Mutations in a minibinder against a Methanoregulaceae response regulator

The binder covered a largely hydrophobic surface formed by a helix near the target's N-terminus and loops near its C-terminus. The target was a response regulator from Methanoregulaceae, possibly one domain of a larger protein. No design was made or assayed, so all structures and binding effects are predictions.

Target sequence: MALILIVEDNETIADSLSFFVKNFARYNTLVANSAEVAYDTLRKGVIPDLIILDIRLPGMDGIDFLSKIHRDTRLKKIKVIIHSSLPVDKVREDLEKRNIFIHHILEKPSSPGDLIATIQEALKENRKE

Starting binder, 63 residues: MSKNYTADELTVINLLMPFLKEYPGRSPAFKKLSIEFKKAVREGKADMKILKKFLKEFIKLAN

Structure prediction before any mutation:
């Protein structure tokens, strides 16, 4: 069963995502309420199959976090879904400035169906690699 | 009357609403909470503070 790390500073949103993904989509979840906590979790050897990431985080921003994981051979293969209040085009533009490409970007609010489909699609890609 | 929910509120509502129809083995307490949740959303009362309260109860009852 896949492990999904949720990186979201809004506790209610994070816990809602965890509750939904765990109980409706039937995946294992962990929550990190900051990029710093998320990165510490990864450094301790807890390696998820997928990260659902809000890039608008206080402190270490989500793009800096993505840069860190892309530089680490253990972590760079982790699939990422960006789940953000920013428009998709703006997110893609900000990522391109840092030479980062993320296939899966969902704008808040998204339908539960779109979230599940995106998770399934991302996890399928991880299997191919 | 009806309230326009923020994107954050809608995100939480969208994540919780599926359980109202599809969570197998729901207890009577879970079903009662689901009815209360639907009513609060319909009435425009489900701000982030209220949503947090419902979420905590759903988590408690799902375990």
């Amino acid at each position: 069963m896949a492990l999904i790390l949720i990186v979201e500073d809004n506790e209610t949103i994070a816990d809602s995502l965890s509750f939904f993904v765990k109980n409706f989509a039937r995946y294992n979840t962990l929550v990190a309420n900051s990029a710093e906590v998320a990165y510490d979790t990864l450094r301790k050897g807890v390696i998820p199959d997928l990260i659902i990431l809000d890039i608008r985080l206080p402190g270490m921003d989500g793009i800096d976090f993505l840069s860190k994981i892309h530089r680490d051979t253990r972590l760079k293969k982790i699939k990422v879904i960006i789940h953000s209040s920013l428009p998709v085009d703006k997110v893609r533009e900000d990522l391109e400035k840092r030479n980062i490409f993320i296939h899966h970007i969902l704008e808040k609010p998204s339908s539960p169906g779109d979230l599940i489909a995106t998770i399934q699609e991302a996890l399928k890609e991880n299997r191919k690699e | 009357m009806s309230k326009n929910y923020t994107a954050d509120e809608l995100t939480v509502i969208n994540l919780l609403m599926p359980f109202l129809k599809e969570y197998p083995g729901r207890s009577p307490a879970f079903k009662k909470l689901s009815i209360e949740f639907k009513k609060a959303v319909r009435e425009g009362k489900a701000d982030m503070k209220i949503l947090k309260k419902f979420l905590k109860e759903f988590i408690k009852l799902a375990n």

The binder's first helix lay across the target's Ile13, Ser16, Phe20, Phe24 and Pro112, while its third helix ran along the target's Thr12, Asp15 and Phe19. Every mutation was made in the binder, and each mutant was compared with the parent sequence, the best design up to that point.

(1) Mutating aspartate 8 to glycine, valine 12 to phenylalanine, proline 18 to isoleucine and phenylalanine 19 to tyrosine was predicted to be severely damaging. These first-helix positions had touched the target from Thr12 to Phe24. No reliable complex emerged, so the loss could not be traced to one mutation.

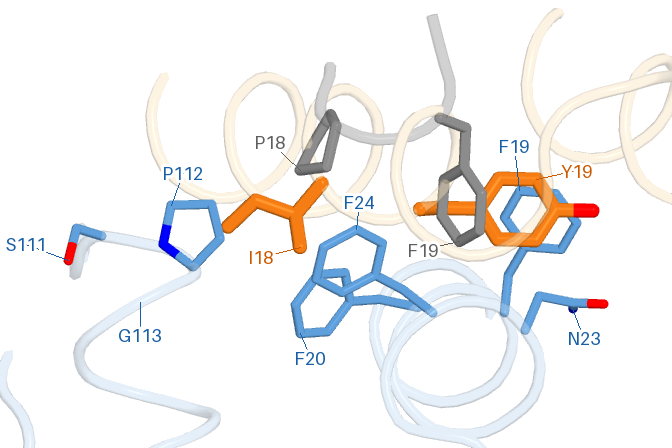
Phenylalanine 19 to tyrosine and proline 18 to isoleucine, overlaid on the parent's pose near target Phe19, Phe20, Phe24 and Pro112, with old side chains gray, new ones orange and target residues blue. Each close-up shows one of several predicted models, with close polar atoms joined by dashes; the discussion ignores those that don't recur across predictions.

(2) With threonine 11 to histidine and valine 12 to phenylalanine, the binder was far less likely to bind, by the model. Its placement became uncertain. Val12 had rested on the target's Thr12, Ile13 and Ser16, and Thr11 had grazed the target's Pro109; two rings may have crowded this space.

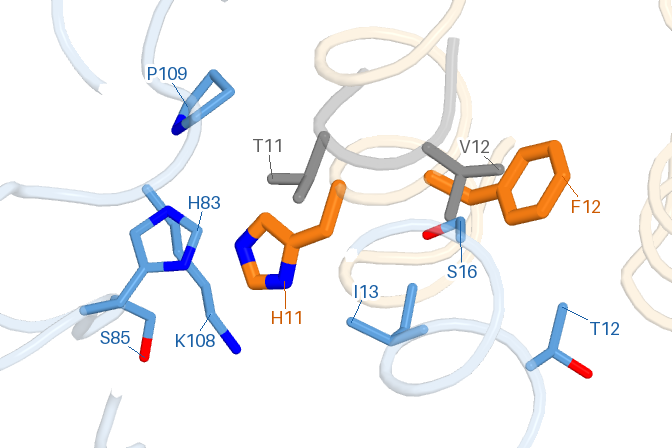
Valine 12 to phenylalanine and threonine 11 to histidine, near target Thr12, Ile13 and Pro109.

(3) Aspartate 8 to valine with asparagine 14 to leucine gave a large predicted loss. No dependable binding mode remained. Asp8 had touched the target's Ile13, and Asn14 had hydrogen-bonded to the backbone of the target's Ser110, which a leucine side chain cannot do.

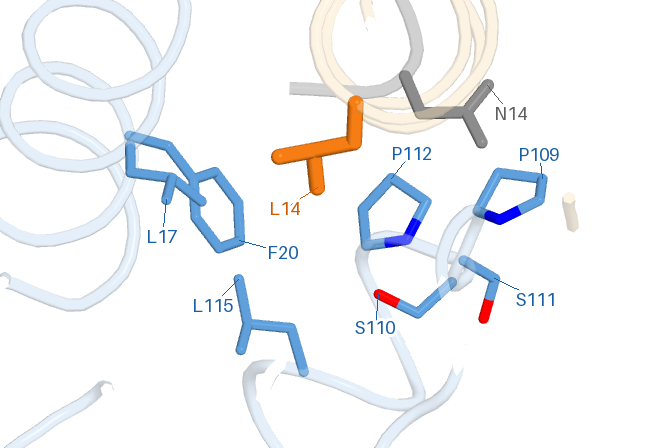
Asparagine 14 to leucine, near target Ser110 and Pro112.

(4) Phenylalanine 54 to isoleucine and leucine 55 to valine, in the third helix, were together predicted to strengthen binding. Position 54 had no consistent target contact before or after. Val55 kept the target's Asp15 and Ser16 but released its Phe19, while binder Ile59 reached Asp15. These shifts did not clearly explain the gain. This mutant became the parent sequence.

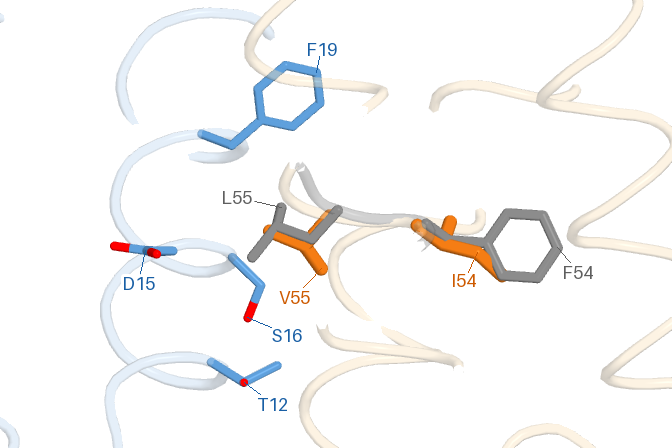
Leucine 55 to valine and phenylalanine 54 to isoleucine, with target Asp15, Ser16 and Phe19.

(5) Leucine 15 to phenylalanine, proline 18 to valine, glutamate 22 to alanine and proline 24 to alanine were jointly predicted to boost binding. Leu15 had touched the target's Ser16, Leu17 and Phe20; the ring left Ser16 and added Ser111, Pro112 and Leu115, apparently filling a hydrophobic pocket more completely. Val18 and Ala22 lay against the target's Phe24, while position 24 made no lasting contact. Binder Asp8 gained a salt bridge to the target's Lys108, and binder Thr11 a hydrogen bond to the target's Ser110 backbone. Removing prolines may also have steadied the helix. All four mutations, whose contributions could not be separated, entered the parent sequence.

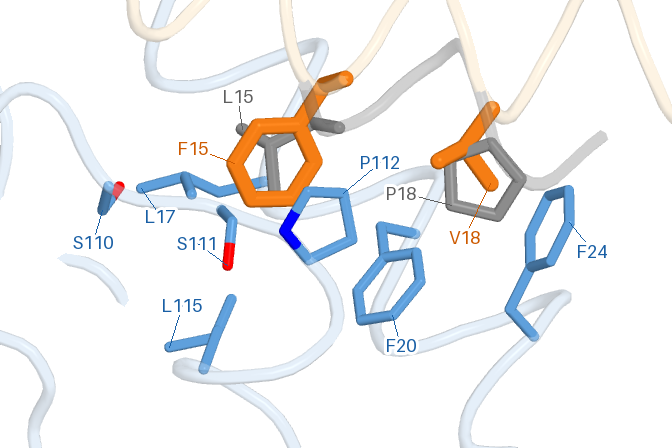
Leucine 15 to phenylalanine and proline 18 to valine, near target Leu17, Phe20, Phe24, Pro112 and Leu115.

(6) Phenylalanine 15 to tyrosine with isoleucine 59 to leucine was predicted to be tolerated. Tyr15 retained the ring's hydrophobic partners, and Leu59 sat more firmly on the target's Asp15 and Phe19. The binder's Thr11 hydrogen bond and its Lys52 salt bridge to the target's Glu11 disappeared, perhaps offsetting that packing. The parent sequence was kept.

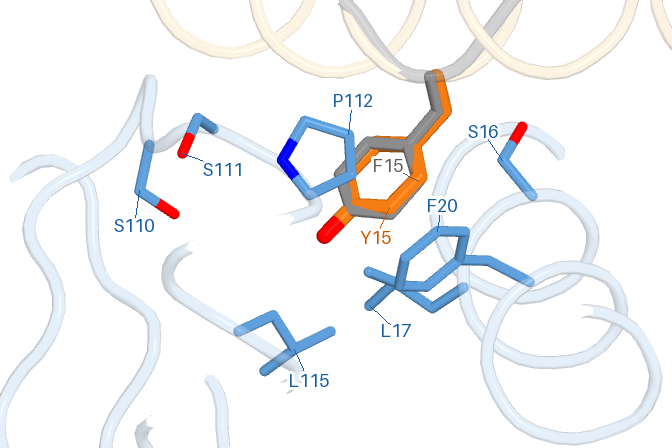
Phenylalanine 15 to tyrosine, among target Leu17, Phe20, Pro112 and Leu115.

(7) Aspartate 8 to lysine, phenylalanine 19 to arginine, valine 55 to alanine and isoleucine 59 to methionine were predicted to weaken binding sharply. The model found no convincing arrangement. Plausibly, Lys8 repelled the target's Lys108, and Arg19 brought charge among the target's Phe19, Phe20 and Phe24.

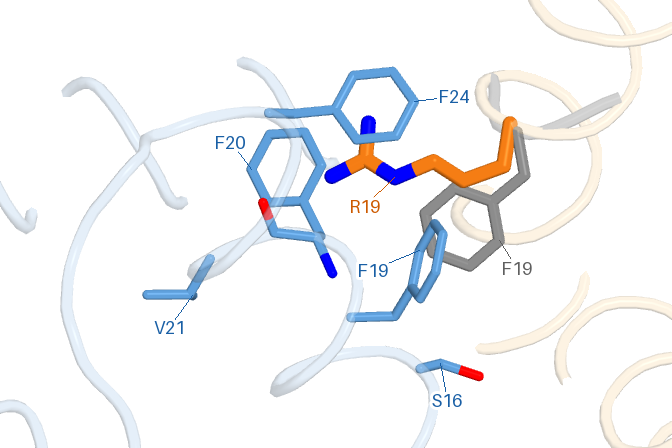
Phenylalanine 19 to arginine, overlaid on the parent's pose near target Phe19, Phe20 and Phe24.

(8) Phenylalanine 19 to methionine with isoleucine 59 to lysine left predicted binding about the same. Met19 preserved the ring's contacts with the target's Ser16, Phe19, Phe20 and Phe24, suggesting that a flexible nonpolar chain could substitute. Lys59 formed a salt bridge with the target's Asp15, but the parent sequence stood.

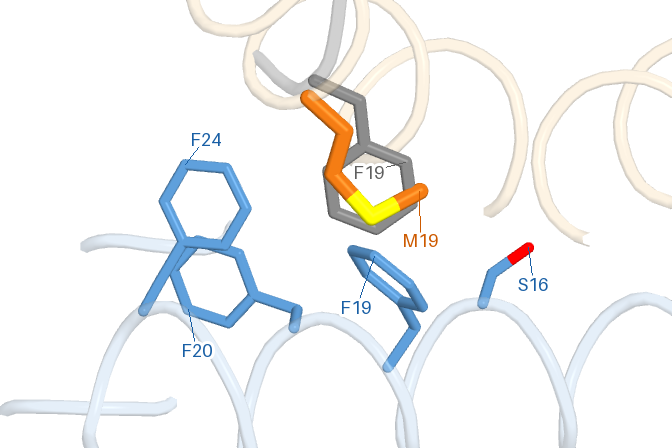
Phenylalanine 19 to methionine, against target Ser16, Phe19, Phe20 and Phe24.

(9) Tyrosine 23 to phenylalanine and phenylalanine 58 to tyrosine were together predicted to diminish binding. Position 23 still touched the target's Phe19 and Phe24. Position 58, in the third helix, lost its hold on the target's Phe19, possibly because the added hydroxyl fitted poorly there.

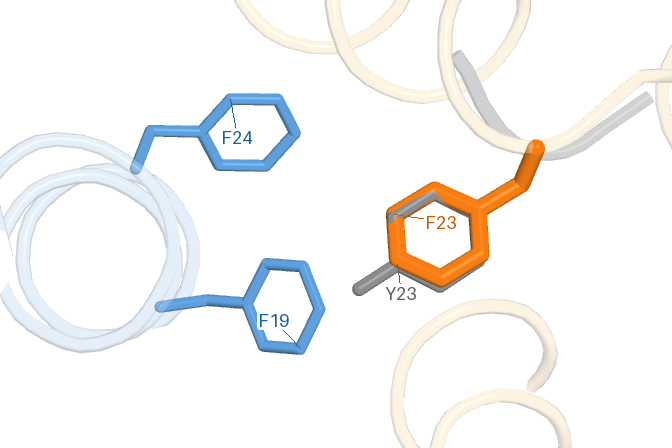
Tyrosine 23 to phenylalanine, beside target Phe19 and Phe24.

(10) Alanine 7 to glutamate with phenylalanine 15 to valine produced a predicted loss. Glu7 added contacts with the target's Ser85 and Pro109 but formed no salt bridge with its Lys108. Val15 touched only the target's Ser16 and Phe20, probably leaving the pocket underfilled. The binder's Thr11 hydrogen bond and Lys52 salt bridge also vanished.

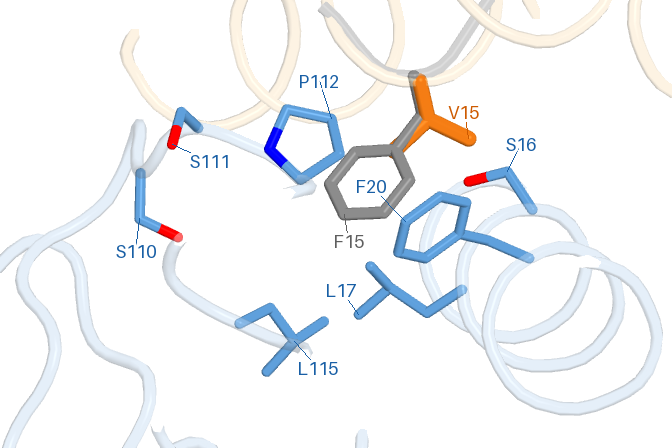
Phenylalanine 15 to valine, near target Leu17, Phe20, Pro112 and Leu115.

(11) Aspartate 8 to phenylalanine with phenylalanine 15 to leucine was predicted to be highly damaging. The binder could not be placed reliably. The pair removed both the charge facing the target's Lys108 and the pocket-filling ring. Since Leu15 had supported a complex earlier, suspicion fell more on position 8.

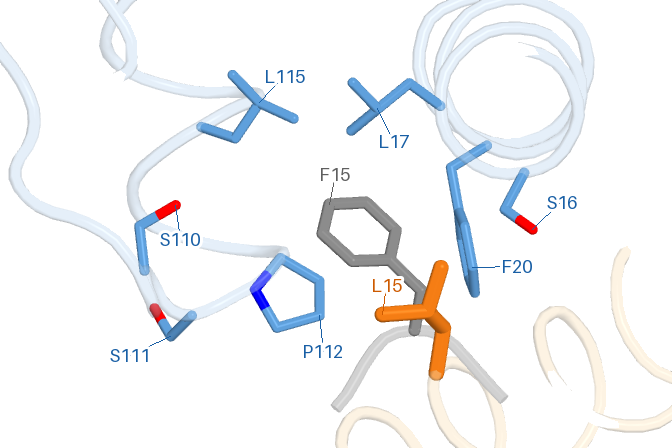
Phenylalanine 15 to leucine, near target Leu17, Phe20 and Leu115.

(12) After leucine 10 to isoleucine and phenylalanine 58 to isoleucine, the binder was less likely to bind, by the model. The two positions still touched the target's Pro109 and Phe19, respectively, so the contacts offered no explanation.

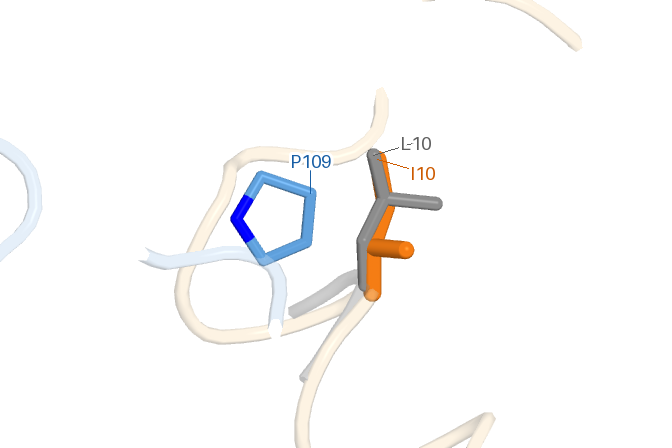
Leucine 10 to isoleucine, beside target Pro109.

(13) Alanine 7 to methionine, threonine 11 to lysine, phenylalanine 19 to tyrosine and phenylalanine 58 to leucine brought a steep predicted loss. No trustworthy complex was obtained. The mutations replaced the hydroxyl bonded to the target's Ser110, enlarged a neighbor of its Lys108 and altered two partners of its Phe19; any could have contributed.

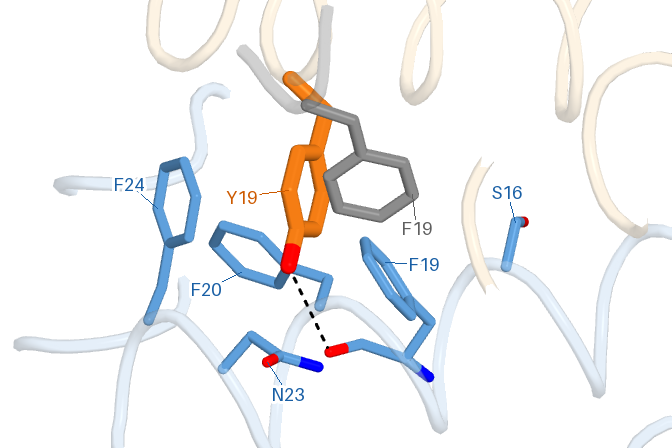
Phenylalanine 19 to tyrosine, near target Phe19, Phe20 and Phe24.

(14) Alanine 7 to tyrosine, leucine 10 to lysine, threonine 11 to leucine and phenylalanine 19 to tyrosine were predicted to diminish binding greatly. Tyr7 left the target's Lys108 for Ser85 and Pro109, and Lys10 stayed on Pro109. Leu11 traded the hydrogen bond for contacts with the target's Ile13, His83 and Pro109. Tyr19 hydrogen-bonded to the target's backbone at Ser16 and Phe20, yet these additions did not compensate, perhaps because burying a hydroxyl was costly.

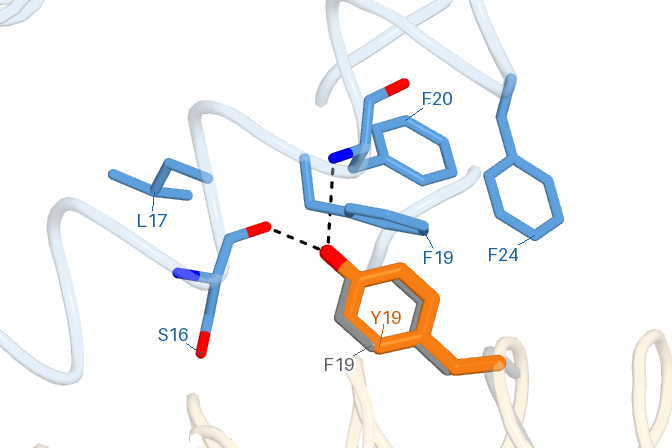
Phenylalanine 19 to tyrosine, with target Ser16, Phe19 and Phe20.

(15) Alanine 7 to valine with alanine 22 to proline was predicted to weaken binding. Val7 added the target's Ser85, and Pro22 stayed on the target's Phe24, but the binder's Asp8 salt bridge and Thr11 hydrogen bond were lost. Extra bulk or a proline-distorted backbone may have shifted the first helix.

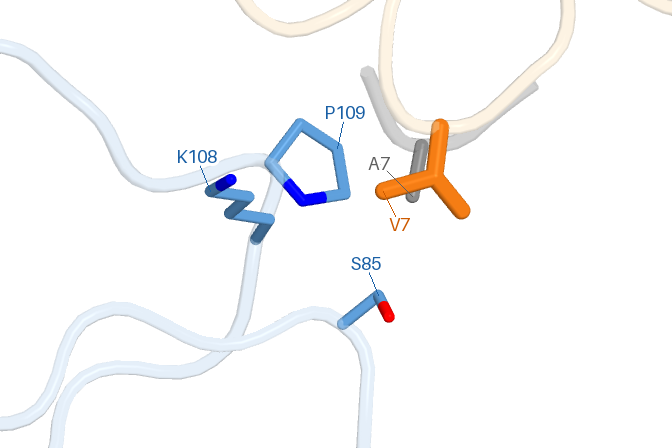
Alanine 7 to valine, near target Ser85, Lys108 and Pro109.

(16) Leucine 10 to glutamate with asparagine 14 to arginine was predicted to be tolerated. Glu10 remained against the target's Pro109. Arg14 hydrogen-bonded to the target's backbone at Pro109 instead of Ser110, suggesting that another donor could serve this loop. The parent sequence was retained.

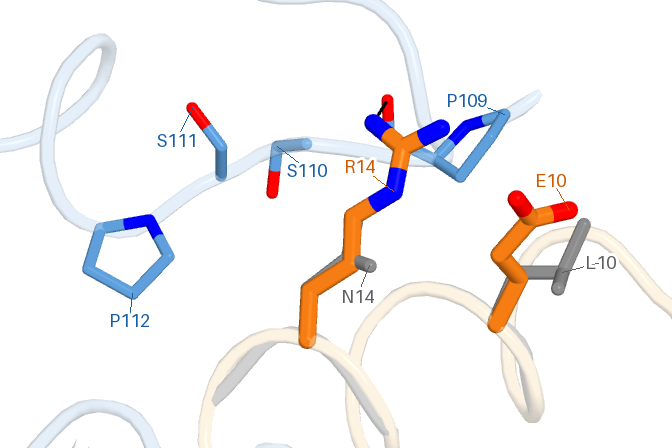
Asparagine 14 to arginine and leucine 10 to glutamate, along target Pro109, Ser110 and Ser111.

(17) Leucine 10 to isoleucine, valine 12 to threonine, phenylalanine 19 to arginine and lysine 52 to valine were predicted to be damaging. Ile10 kept the target's Pro109, but the binder's Thr12 only brushed the target helix, and Val52 could not pair with the target's Glu11. Arg19 formed a salt bridge with the target's Asp15 and abandoned its Phe20 and Phe24, apparently a poor exchange.

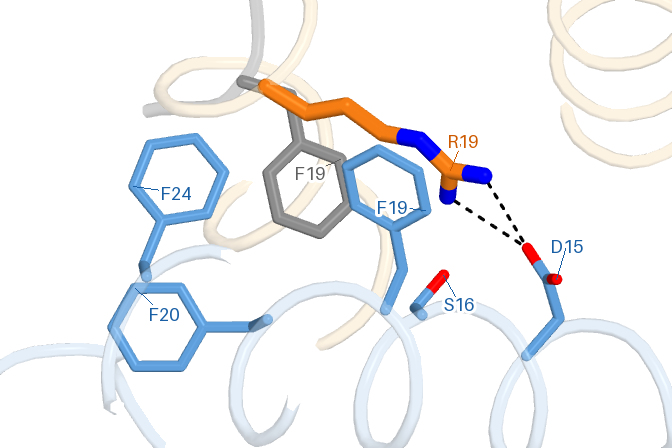
Phenylalanine 19 to arginine, with target Asp15, Phe19, Phe20 and Phe24.

(18) Valine 12 to leucine with alanine 22 to leucine gave a predicted loss. Leu12 still touched the target's Thr12 and Ile13, and Leu22 its Phe24. However, binder Met48 and Lys52 lost their respective links to the target's Thr12 and Glu11, as though added bulk had displaced the third helix.

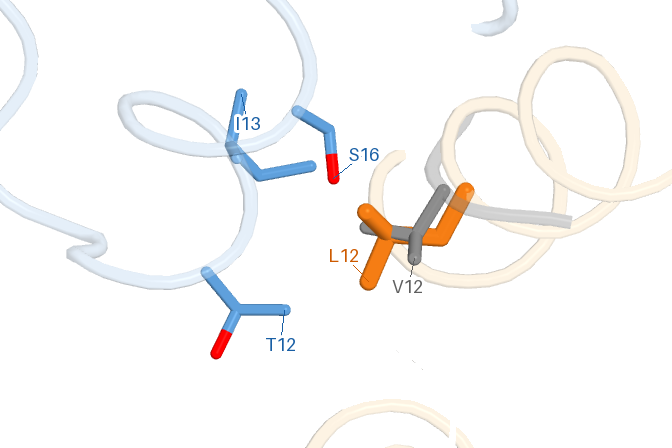
Valine 12 to leucine, near target Thr12, Ile13 and Ser16.

The best design was mutant 5, which also carried the mutations of mutant 4. It had a confidently modelled interface and a large predicted gain over the starting binder.

Final sequence: MSKNYTADELTVINFLMVFLKAYAGRSPAFKKLSIEFKKAVREGKADMKILKKIVKEFIKLAN

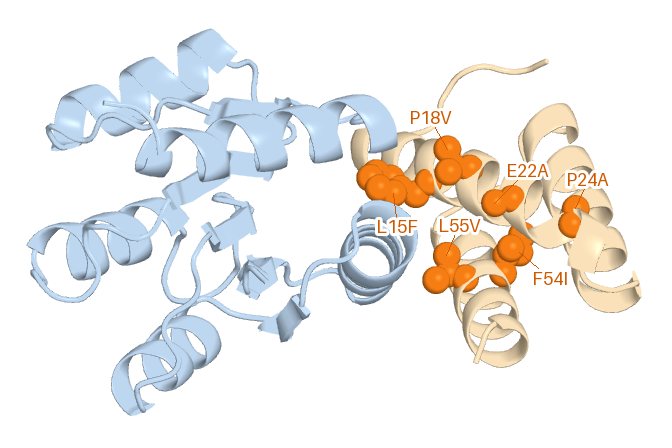
The final complex, with the target pale blue, the binder pale orange and side chains that differ from the start as orange spheres.

Because mutations always came in groups, preferences at single positions remained inferences. The predictions favored a hydrophobic core with polar contacts at its edge. Binder position 15 suited an aromatic ring reaching the target's Leu17, Phe20, Pro112 and Leu115. Position 19 suited phenylalanine or methionine against the target's phenylalanine cluster, supported by binder Val18, Ala22, Tyr23 and Phe58. At the edge, the predictions favored binder Asp8 opposite the target's Lys108, and threonine at 11 and a hydrogen-bond donor at 14 facing the target's Pro109–Ser110 backbone. The third helix carried Val55 against the target's Thr12, and Lys52 paired with the target's Glu11, a salt bridge that appeared dispensable in one mutant.

The predictions argued against enlarging binder Ala7, Val12 or Ala22, replacing Asp8, Thr11 or Phe58, shrinking the ring at position 15, and placing tyrosine or arginine at position 19.